# Swapping side chains in an antibody against an archaeal oxidase-family protein

An aspartate in a target loop, hydrogen-bonded to the antibody's CDR-H3 and close to a pair of tryptophans, marks this site. The target is an archaeal pyridoxamine 5'-phosphate oxidase N-terminal domain-containing protein, and the binder is an antibody Fv. All structures and outcomes here are computed predictions, unverified by experiment.

Target sequence: MVKFTPKEIKFLKANEGCRVATSADDNPHISPVTYYFEDGYFYFATDYDTKKYFNLKKNKNIAISVDIYNPGKHKGVVVQGVSTFIEKGSEFKRLYDIFYKNFAWVRAMAWKEGEAPFVKITPKKKASWGIG

Starting design: VH: EVQLVQSGAEVKKPGSSVKVSCKASGGYSGIATLSWVRQAPGQGLEWMGAIAAVAGSTNYAQKFQGRVTITADESTSTAYMELSSLRSEDTAVYYCARVSVISRLFSYWGQGTLVTVSS VL: NFMLTQPHSVSESPGKTVTISCTRSSGSIGGGYVQWYQQRPGSAPTTVIYENNKRASGVPDRFSGSIDSSSNSASLTISGLKTEDEADYYCQSFDASTRYTVFGGGTKLTVL

Folding the sequences together gives this model.
């Protein structure tokens, strides 16, 4: 299991945006998402009609970058891992309640089980810089 | 890259029913969340209802509750909208549209199906 | 649930700027994303603006969207008007409490 240092955990919990990389058929794709970090896992929501959903259905390999860019003071955490979908059941409900509490845009869009999946990222490799 | 192709125009008598189909192809596959929207001649867009195909759950506008039924067949990637007890006011172009649930954007639209209700 | 009110028509000359308003009757305009669609006669609507102010792929940067909480409204602004912009424009939002989609009444844009 990939372990994050206390400083890395603090950084990841203090941020909510990342870039997600997915691929299928040797065609990479990158997009911004809102993430939630908990117990060494990353979670984000997506739609069934997105490129990242299409890619992850064919190829569970995923990468993310959480970074803050300031000239001369760039810091970040990058992760490579595998994805699983959470579409229904108690884990979906638990994640939805967390996202609802933490993100205003979730409250505005109010989706239900079966309308959109969550993606769970299980880290396999990580690297960081500028964090300490 | 997603295409929605609807069934052809129909002429119906008052009191009858119409069932319009919407077949999804290309792109990411499946129906996902799909809405039906109609537009009477010279009028605006009117939301009728939606289906979340994975769960099979539906939500209908109050105006159409009891007259509209939206269904989906994932094996054929085809959604259906059936409107019963037709009246002349139901003459309209009926659109299906794929919905991005995270933003509620109607991202892909079918070409529309004209339903004419005449006596 | 709420209504979205648009002017019935607007007109302006080529090269000028037009703004189409979309006023929410109850609850905050910021309580849901606002989308804008363009529709030409005989065609299905196409996306111009989504998530309040993001342009859809292929939409020129002379199209912009905004939200104003003080007037409880959204706006579509088209600068450098071209005759090809002549169309009907609809705003759309989502009512989280009822889970209904709400469309504005539509605005006919005429380019003189």
């Amino acid at each position: 299991m990939v372990k994050f240092t206390p400083k890395e955990i603090k950084f990841l919990k203090a941020n909510e945006g990342c870039r997600v990389a997915t691929s299928a058929d040797d065609n990479p794709h990158i997009s911004p998402v809102t993430y939630y970090f908990e117990d060494g896992y990353f979670y984000f929501a997506t739609d069934y009609d997105t490129k990242k959903y299409f890619n992850l259905k064919k190829n569970k390999n995923i990468a993310i970058s959480v970074d803050i860019y300031n000239p001369g003071k760039h810091k970040g955490v990058v992760v490579q891992g595998v994805s699983t979908f959470i579409e229904k059941g108690s884990e979906f409900k638990r994640l939805y309640d967390i996202f609802y509490k933490n993100f205003a845009w979730v409250r505005a869009m109010a989706w239900k089980e079966g309308e959109a999946p969550f993606v769970k990222i299980t880290p396999k490799k990580k690297a960081s810089w500028g964090i300490g | 890259e997603v295409q929605l192709v609807q069934s052809g125009a129909e002429v119906k008598k008052p009191g009858s029913s119409v069932k319009v189909s919407c077949k999804a192809s290309g792109g990411y596959s499946g129906i996902a969340t799909l809405s039906w929207v109609r537009q009477a001649p010279g009028q605006g867009l009117e939301w009728m209802g939606a289906i979340a195909a994975v769960a099979g759950s539906t939500n209908y506008a109050q105006k159409f509750q009891g007259r509209v039924t939206i269904t989906a067949d994932e094996s054929t990637s085809t959604a259906y909208m059936e409107l019963s007890s037709l009246r002349s006011e139901d003459t309209a172009v009926y659109y299906c549209a794929r919905v991005s649930v995270i933003s509620r954007l109607f991202s892909y639209w079918g070409q529309g199906t004209l339903v004419t209700v005449s006596s | 649930n709420f209504m979205l009110t648009q002017p019935h028509s607007v007109s302006e000359s080529p090269g000028k700027t037009v703004t189409i308003s979309c006023t929410r009757s109850s609850g905050s305009i910021g309580g849901g994303y606002v989308q804008w669609y363009q529709q030409r006669p005989g065609s299905a609507p196409t996306t111009v603006i989504y998530e309040n102010n993001k342009r859809a792929s292929g939409v020129p940067d002379r199209f912009s969207g905004s939200i104003d909480s003080s007037s409880n409204s959204a706006s579509l602004t088209i600068s450098g008007l071209k005759t090809e912009d002549e169309a009907d424009y609809y705003c759309q939002s989502f009512d989280a409490s009822t889970r209904y989609t709400v469309f504005g009444g539509g605005t006919k844009l005429t380019v003189l």

HC and LC mark the binder's heavy and light chains, each numbered sequentially; unprefixed residues belong to the target. Each design is built on and compared with the incumbent, the best so far.

## CDR-H3 and the tryptophan pocket

HC Ile102 rests against Thr46, Asp47, Trp105 and Trp111, and its backbone hydrogen-bonds to Asp47. If the binder carried HC I102L, would binding get stronger?

Result: Yes, it is predicted to get much stronger, and this design becomes the incumbent. Leucine keeps those contacts and reaches Ala45, probably because branching farther from the backbone fits the pocket better. Elsewhere, LC Phe94 meets Met109, while HC Ser100 and HC Ser107 lose hydrogen bonds to the target.

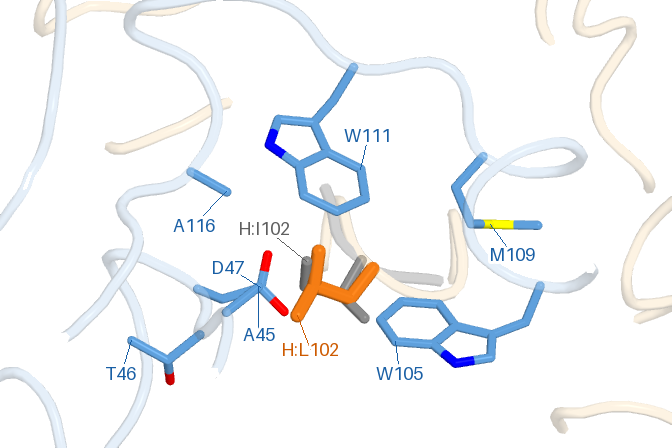
HC I102L, with the old side chain gray, the new one orange, and target residues including Ala45, Trp105 and Trp111 blue. These views use one predicted model apiece and draw its polar contacts as dashes; the description keeps to bonds found in a majority of the models.

HC Leu102 now fills the space among Ala45, Thr46, Asp47 and the tryptophans. Which way does HC L102N shift affinity?

Result: Downward; predicted affinity drops sharply, so leucine stays. Asparagine only grazes Asp47, Trp105 and Met109, and the backbone hydrogen bond disappears. A short, polar amide seems a poor match for aromatic pocket walls.

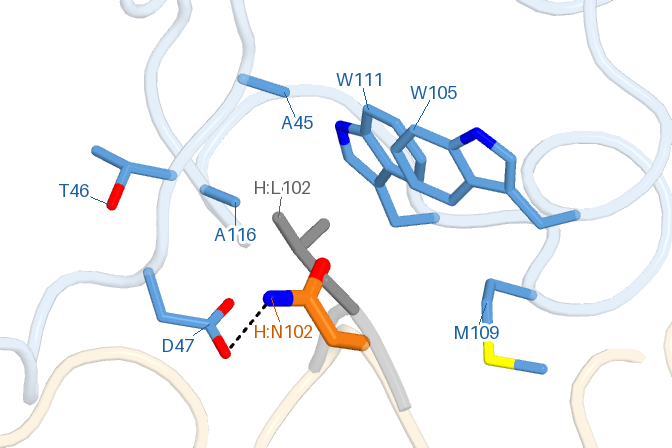
HC L102N beside Asp47, Trp105 and Met109.

While HC Leu102 occupies the pocket, LC Arg99 in CDR-L3 hydrogen-bonds to the Ala110 backbone, forms a salt bridge with Glu115 and lies against the like-charged Lys112. What happens to binding with HC L102W and LC R99Y together?

Result: Modelled binding gets weaker, and neither swap is kept. HC Trp102 reaches Met109 and Ala116 but loses the backbone bond to Asp47. LC Tyr99 lies along Ala110, Trp111 and Lys112 without arginine's polar bonds, and HC Arg104 lets go of Met109. Added bulk may cost more in polar bonds than it returns in packing, though either swap could be responsible.

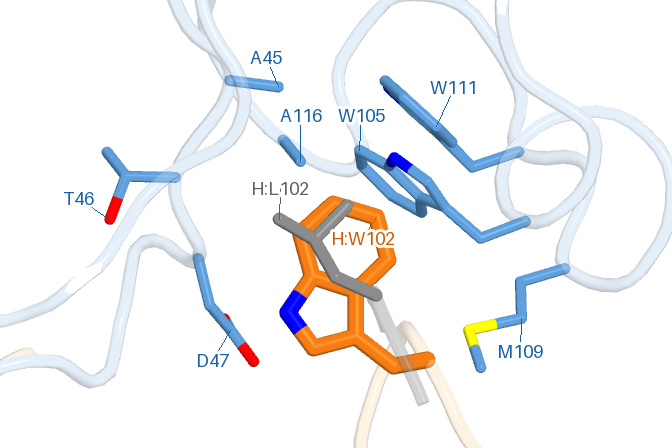
HC L102W among Asp47, Trp105, Met109, Trp111 and Ala116.

HC Val99 only brushes Asp49, whereas HC Arg104 leans on Met109, hydrogen-bonds to its backbone and pairs with Glu115. Is a design with HC V99H and HC R104Y worth pursuing?

Result: No, it is predicted to bind far worse, and the incumbent stands. Histidine remains marginal at Asp49, while tyrosine scarcely reaches Met109 or Glu115. Losing arginine's charge and hydrogen bond is the likelier cause, but the swaps are not tested separately.

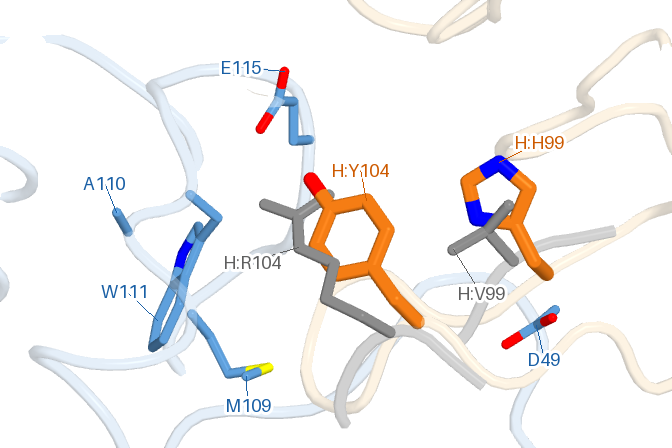
HC V99H and HC R104Y with Asp49, Met109 and Glu115.

In the incumbent, HC Ser100 makes only glancing contact with Asp47 and Asp49. In what direction, if any, would HC S100I move binding?

Result: In neither; computed binding stays about level, and serine remains. Isoleucine merely skims Asp47, so its extra hydrophobic surface apparently finds little to bury itself against.

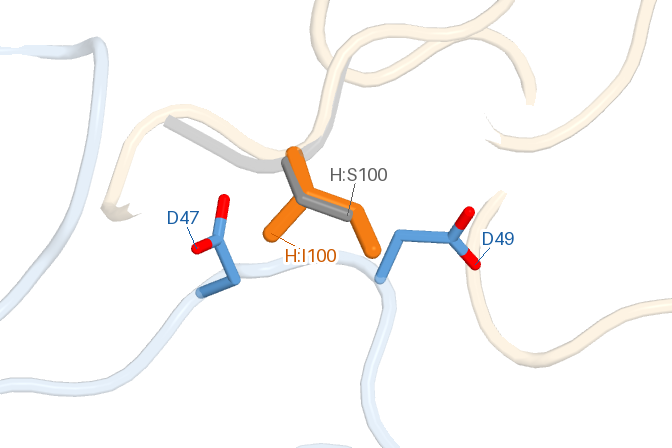
HC S100I near Asp47 and Asp49.

## The rim, from CDR-L3 to CDR-H1

LC Ala96 sits against Ala108 in a target helix. Would you expect LC A96Y to destabilise the complex?

Result: Yes, the complex is predicted to be less stable, so alanine stays. Tyrosine contacts Met109 instead, and distant contacts shift, with HC Tyr28 leaving Thr50 and Lys51. The ring may be too large for this spot, nudging the whole antibody.

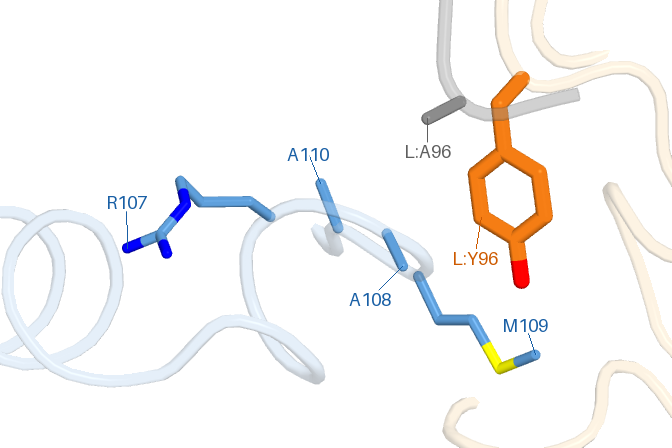
LC A96Y alongside Arg107, Ala108, Met109 and Ala110.

HC Val54 in CDR-H2 touches Tyr48 and Gly114. If the binder carried HC V54R, would it bind more tightly?

Result: Yes, tighter binding is predicted, and the swap joins the incumbent. Arginine keeps Tyr48, gives up Gly114 and forms a salt bridge with Glu87, while HC Ser100 regains its hydrogen bond to Asp47. A long, positive side chain plausibly suits a patch with an aromatic ring close by and an acid beyond it.

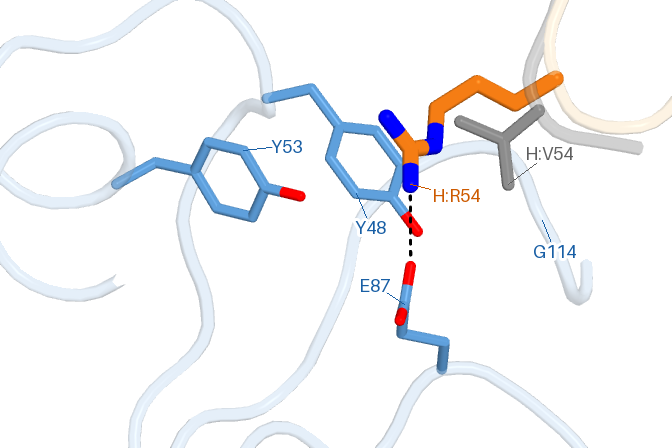
HC V54R with Tyr48, Tyr53, Glu87 and Gly114.

In CDR-H1, neither HC Gly27 nor HC Thr33 has a lasting contact with the target. Which way do HC G27Y and HC T33Y together shift affinity?

Result: Upward; affinity is expected to rise, and both swaps carry forward. HC Tyr33 settles against Glu115, while HC Tyr27 just brushes Phe54. HC Ala32 gains contact with Tyr48, and both it and HC Arg98 gain hydrogen bonds to Asp49. The benefit may come from the new ring at position 33 or from better loop seating, and neither swap can be credited alone.

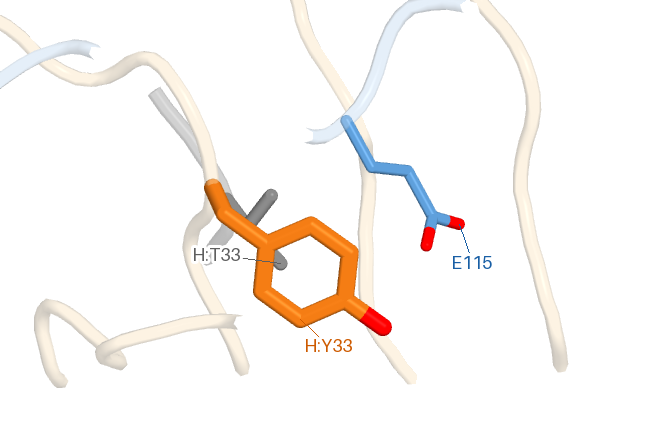
HC T33Y next to Glu115.

## Around Tyr48, Asp49 and the light-chain contacts

HC Arg98 lies against Asp49 and hydrogen-bonds to its backbone, while LC Arg99 still engages Ala110, Lys112 and Glu115. What happens to binding with HC R98H and LC R99Q?

Result: Very little in the prediction, so both arginines remain. Histidine hydrogen-bonds to Asp49, and glutamine preserves the Ala110 bond and Lys112 contact. Losing the Glu115 salt bridge may be offset by relief from repulsion near Lys112.

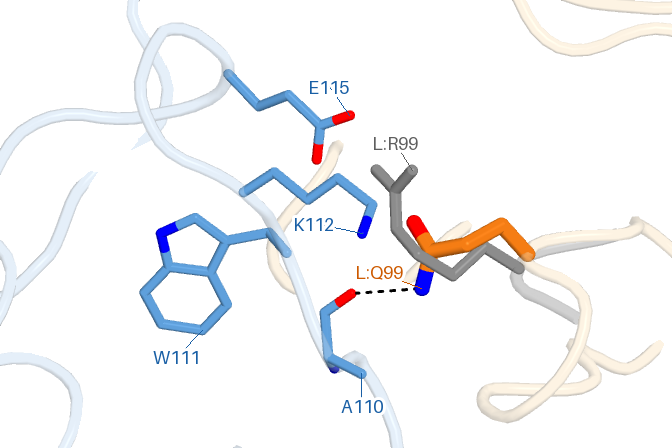
LC R99Q beside Ala110, Trp111, Lys112 and Glu115.

In this incumbent, HC Arg54 rests on Tyr48 and hydrogen-bonds to Tyr53 rather than pairing with Glu87. LC Phe94 touches Met109. Is a design with HC R54K and LC F94W worth pursuing?

Result: Not for binding, which is modelled as roughly unchanged, and neither swap is adopted. Lysine keeps Tyr48 but loses the Tyr53 bond, while tryptophan adds a hydrogen bond to the Met109 backbone. These effects may cancel, or both may be small.

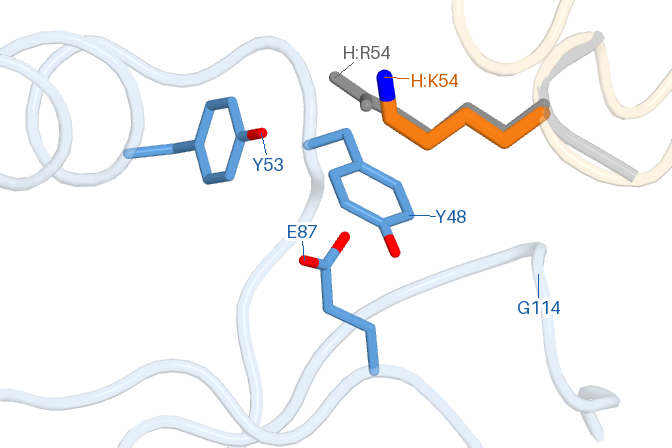
HC R54K near Tyr48, Tyr53 and Glu87.

HC Ala32 nestles against Tyr48, its backbone hydrogen-bonded to Asp49. Would you expect HC A32R to destabilise the complex?

Result: Yes, computed stability falls, and alanine is retained. The new arginine contacts Tyr48 and Asp49 and bonds to the Tyr48 backbone, but the original Asp49 bond goes, as does HC Arg98's hold on that residue. The long side chain probably crowds out existing interactions.

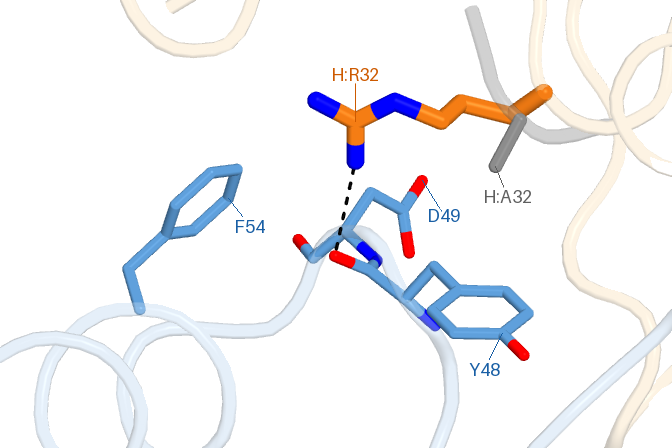
HC A32R with Tyr48, Asp49 and Phe54.

## The pocket and the Phe54 edge

HC Ser100 hydrogen-bonds to Asp47, as does the backbone of the pocket-filling HC Leu102. In what direction, if any, would HC S100G with HC L102Q move binding?

Result: Downward, by prediction, leaving the incumbent in place. Glycine loses serine's bond. Glutamine keeps most pocket contacts and adds a hydrogen bond to Asp47, but no longer reaches Ala45. Burying an amide, loosening the loop with glycine, or both could explain the decline.

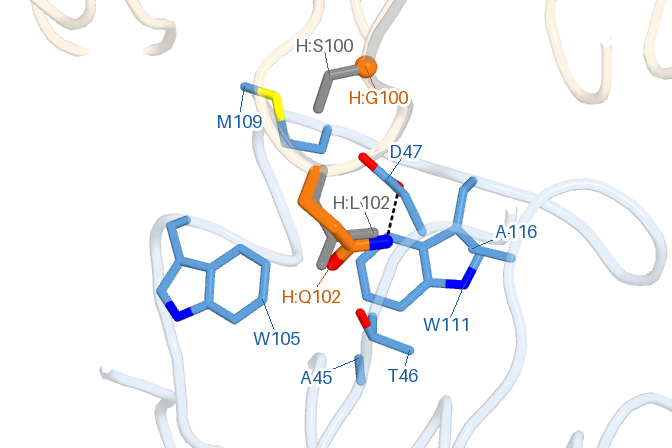
HC S100G and HC L102Q among Ala45, Asp47, Trp105 and Trp111.

HC Leu102 spans the pocket from Ala45 to Trp105 and Trp111. If the binder carried HC L102M, would binding get stronger?

Result: No, it is expected to stay about the same, and leucine is kept. Methionine reproduces the contacts, including Ala45 and the backbone bond to Asp47, which suggests that a flexible nonpolar chain of similar size serves as well.

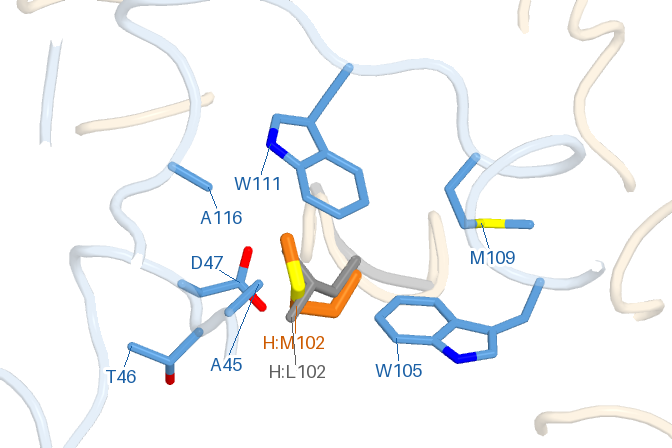
HC L102M amid Ala45, Thr46, Asp47, Trp105 and Trp111.

HC Tyr27 has only a faint contact with Phe54. Which way does HC Y27N shift affinity?

Result: Neither way; predicted affinity is essentially unchanged, and tyrosine stays. Asparagine makes no consistent contact. The ring therefore looks dispensable, hinting that HC T33Y matters more in the earlier pair.

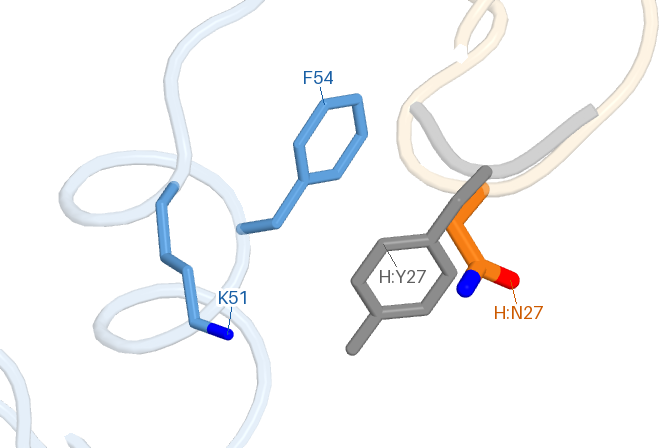
HC Y27N near Lys51 and Phe54.

## The whole interface

The best design overall carries HC G27Y, HC T33Y, HC V54R and HC I102L, with the light chain unchanged. It is predicted to bind far better than the start, and its interface is modelled with confidence.

Final design: VH: EVQLVQSGAEVKKPGSSVKVSCKASGYYSGIAYLSWVRQAPGQGLEWMGAIAARAGSTNYAQKFQGRVTITADESTSTAYMELSSLRSEDTAVYYCARVSVLSRLFSYWGQGTLVTVSS VL: NFMLTQPHSVSESPGKTVTISCTRSSGSIGGGYVQWYQQRPGSAPTTVIYENNKRASGVPDRFSGSIDSSSNSASLTISGLKTEDEADYYCQSFDASTRYTVFGGGTKLTVL

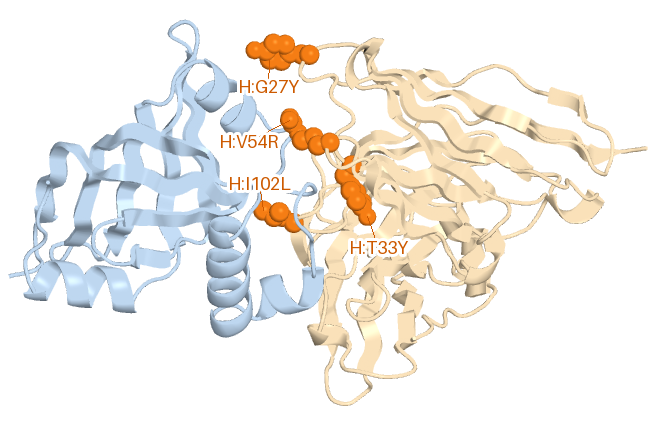
The final complex, with the target pale blue, the binder pale orange and the side chains that differ from the start as orange spheres.

The predictions favor a medium-sized nonpolar side chain at HC 102, leucine or methionine, reaching Ala45 beside Trp105 and Trp111 while its backbone and that of HC Val101 bond to Asp47. They also favor a long, positive side chain at HC 54, arginine or possibly lysine. Paired swaps suggest, less firmly, arginine at HC 104 for Met109 and Glu115, and tyrosine at HC 33 against Glu115. HC 27 and HC 100 appear more forgiving, and HC 98 and LC 99 tolerate a pair of polar replacements that preserve hydrogen bonding.

The predictions disfavor asparagine or isoleucine at HC 102, and large replacements for the alanines at HC 32 and LC 96. Tryptophan or glutamine at HC 102 and tyrosine at HC 104 also look unfavorable, although each appears only alongside another swap.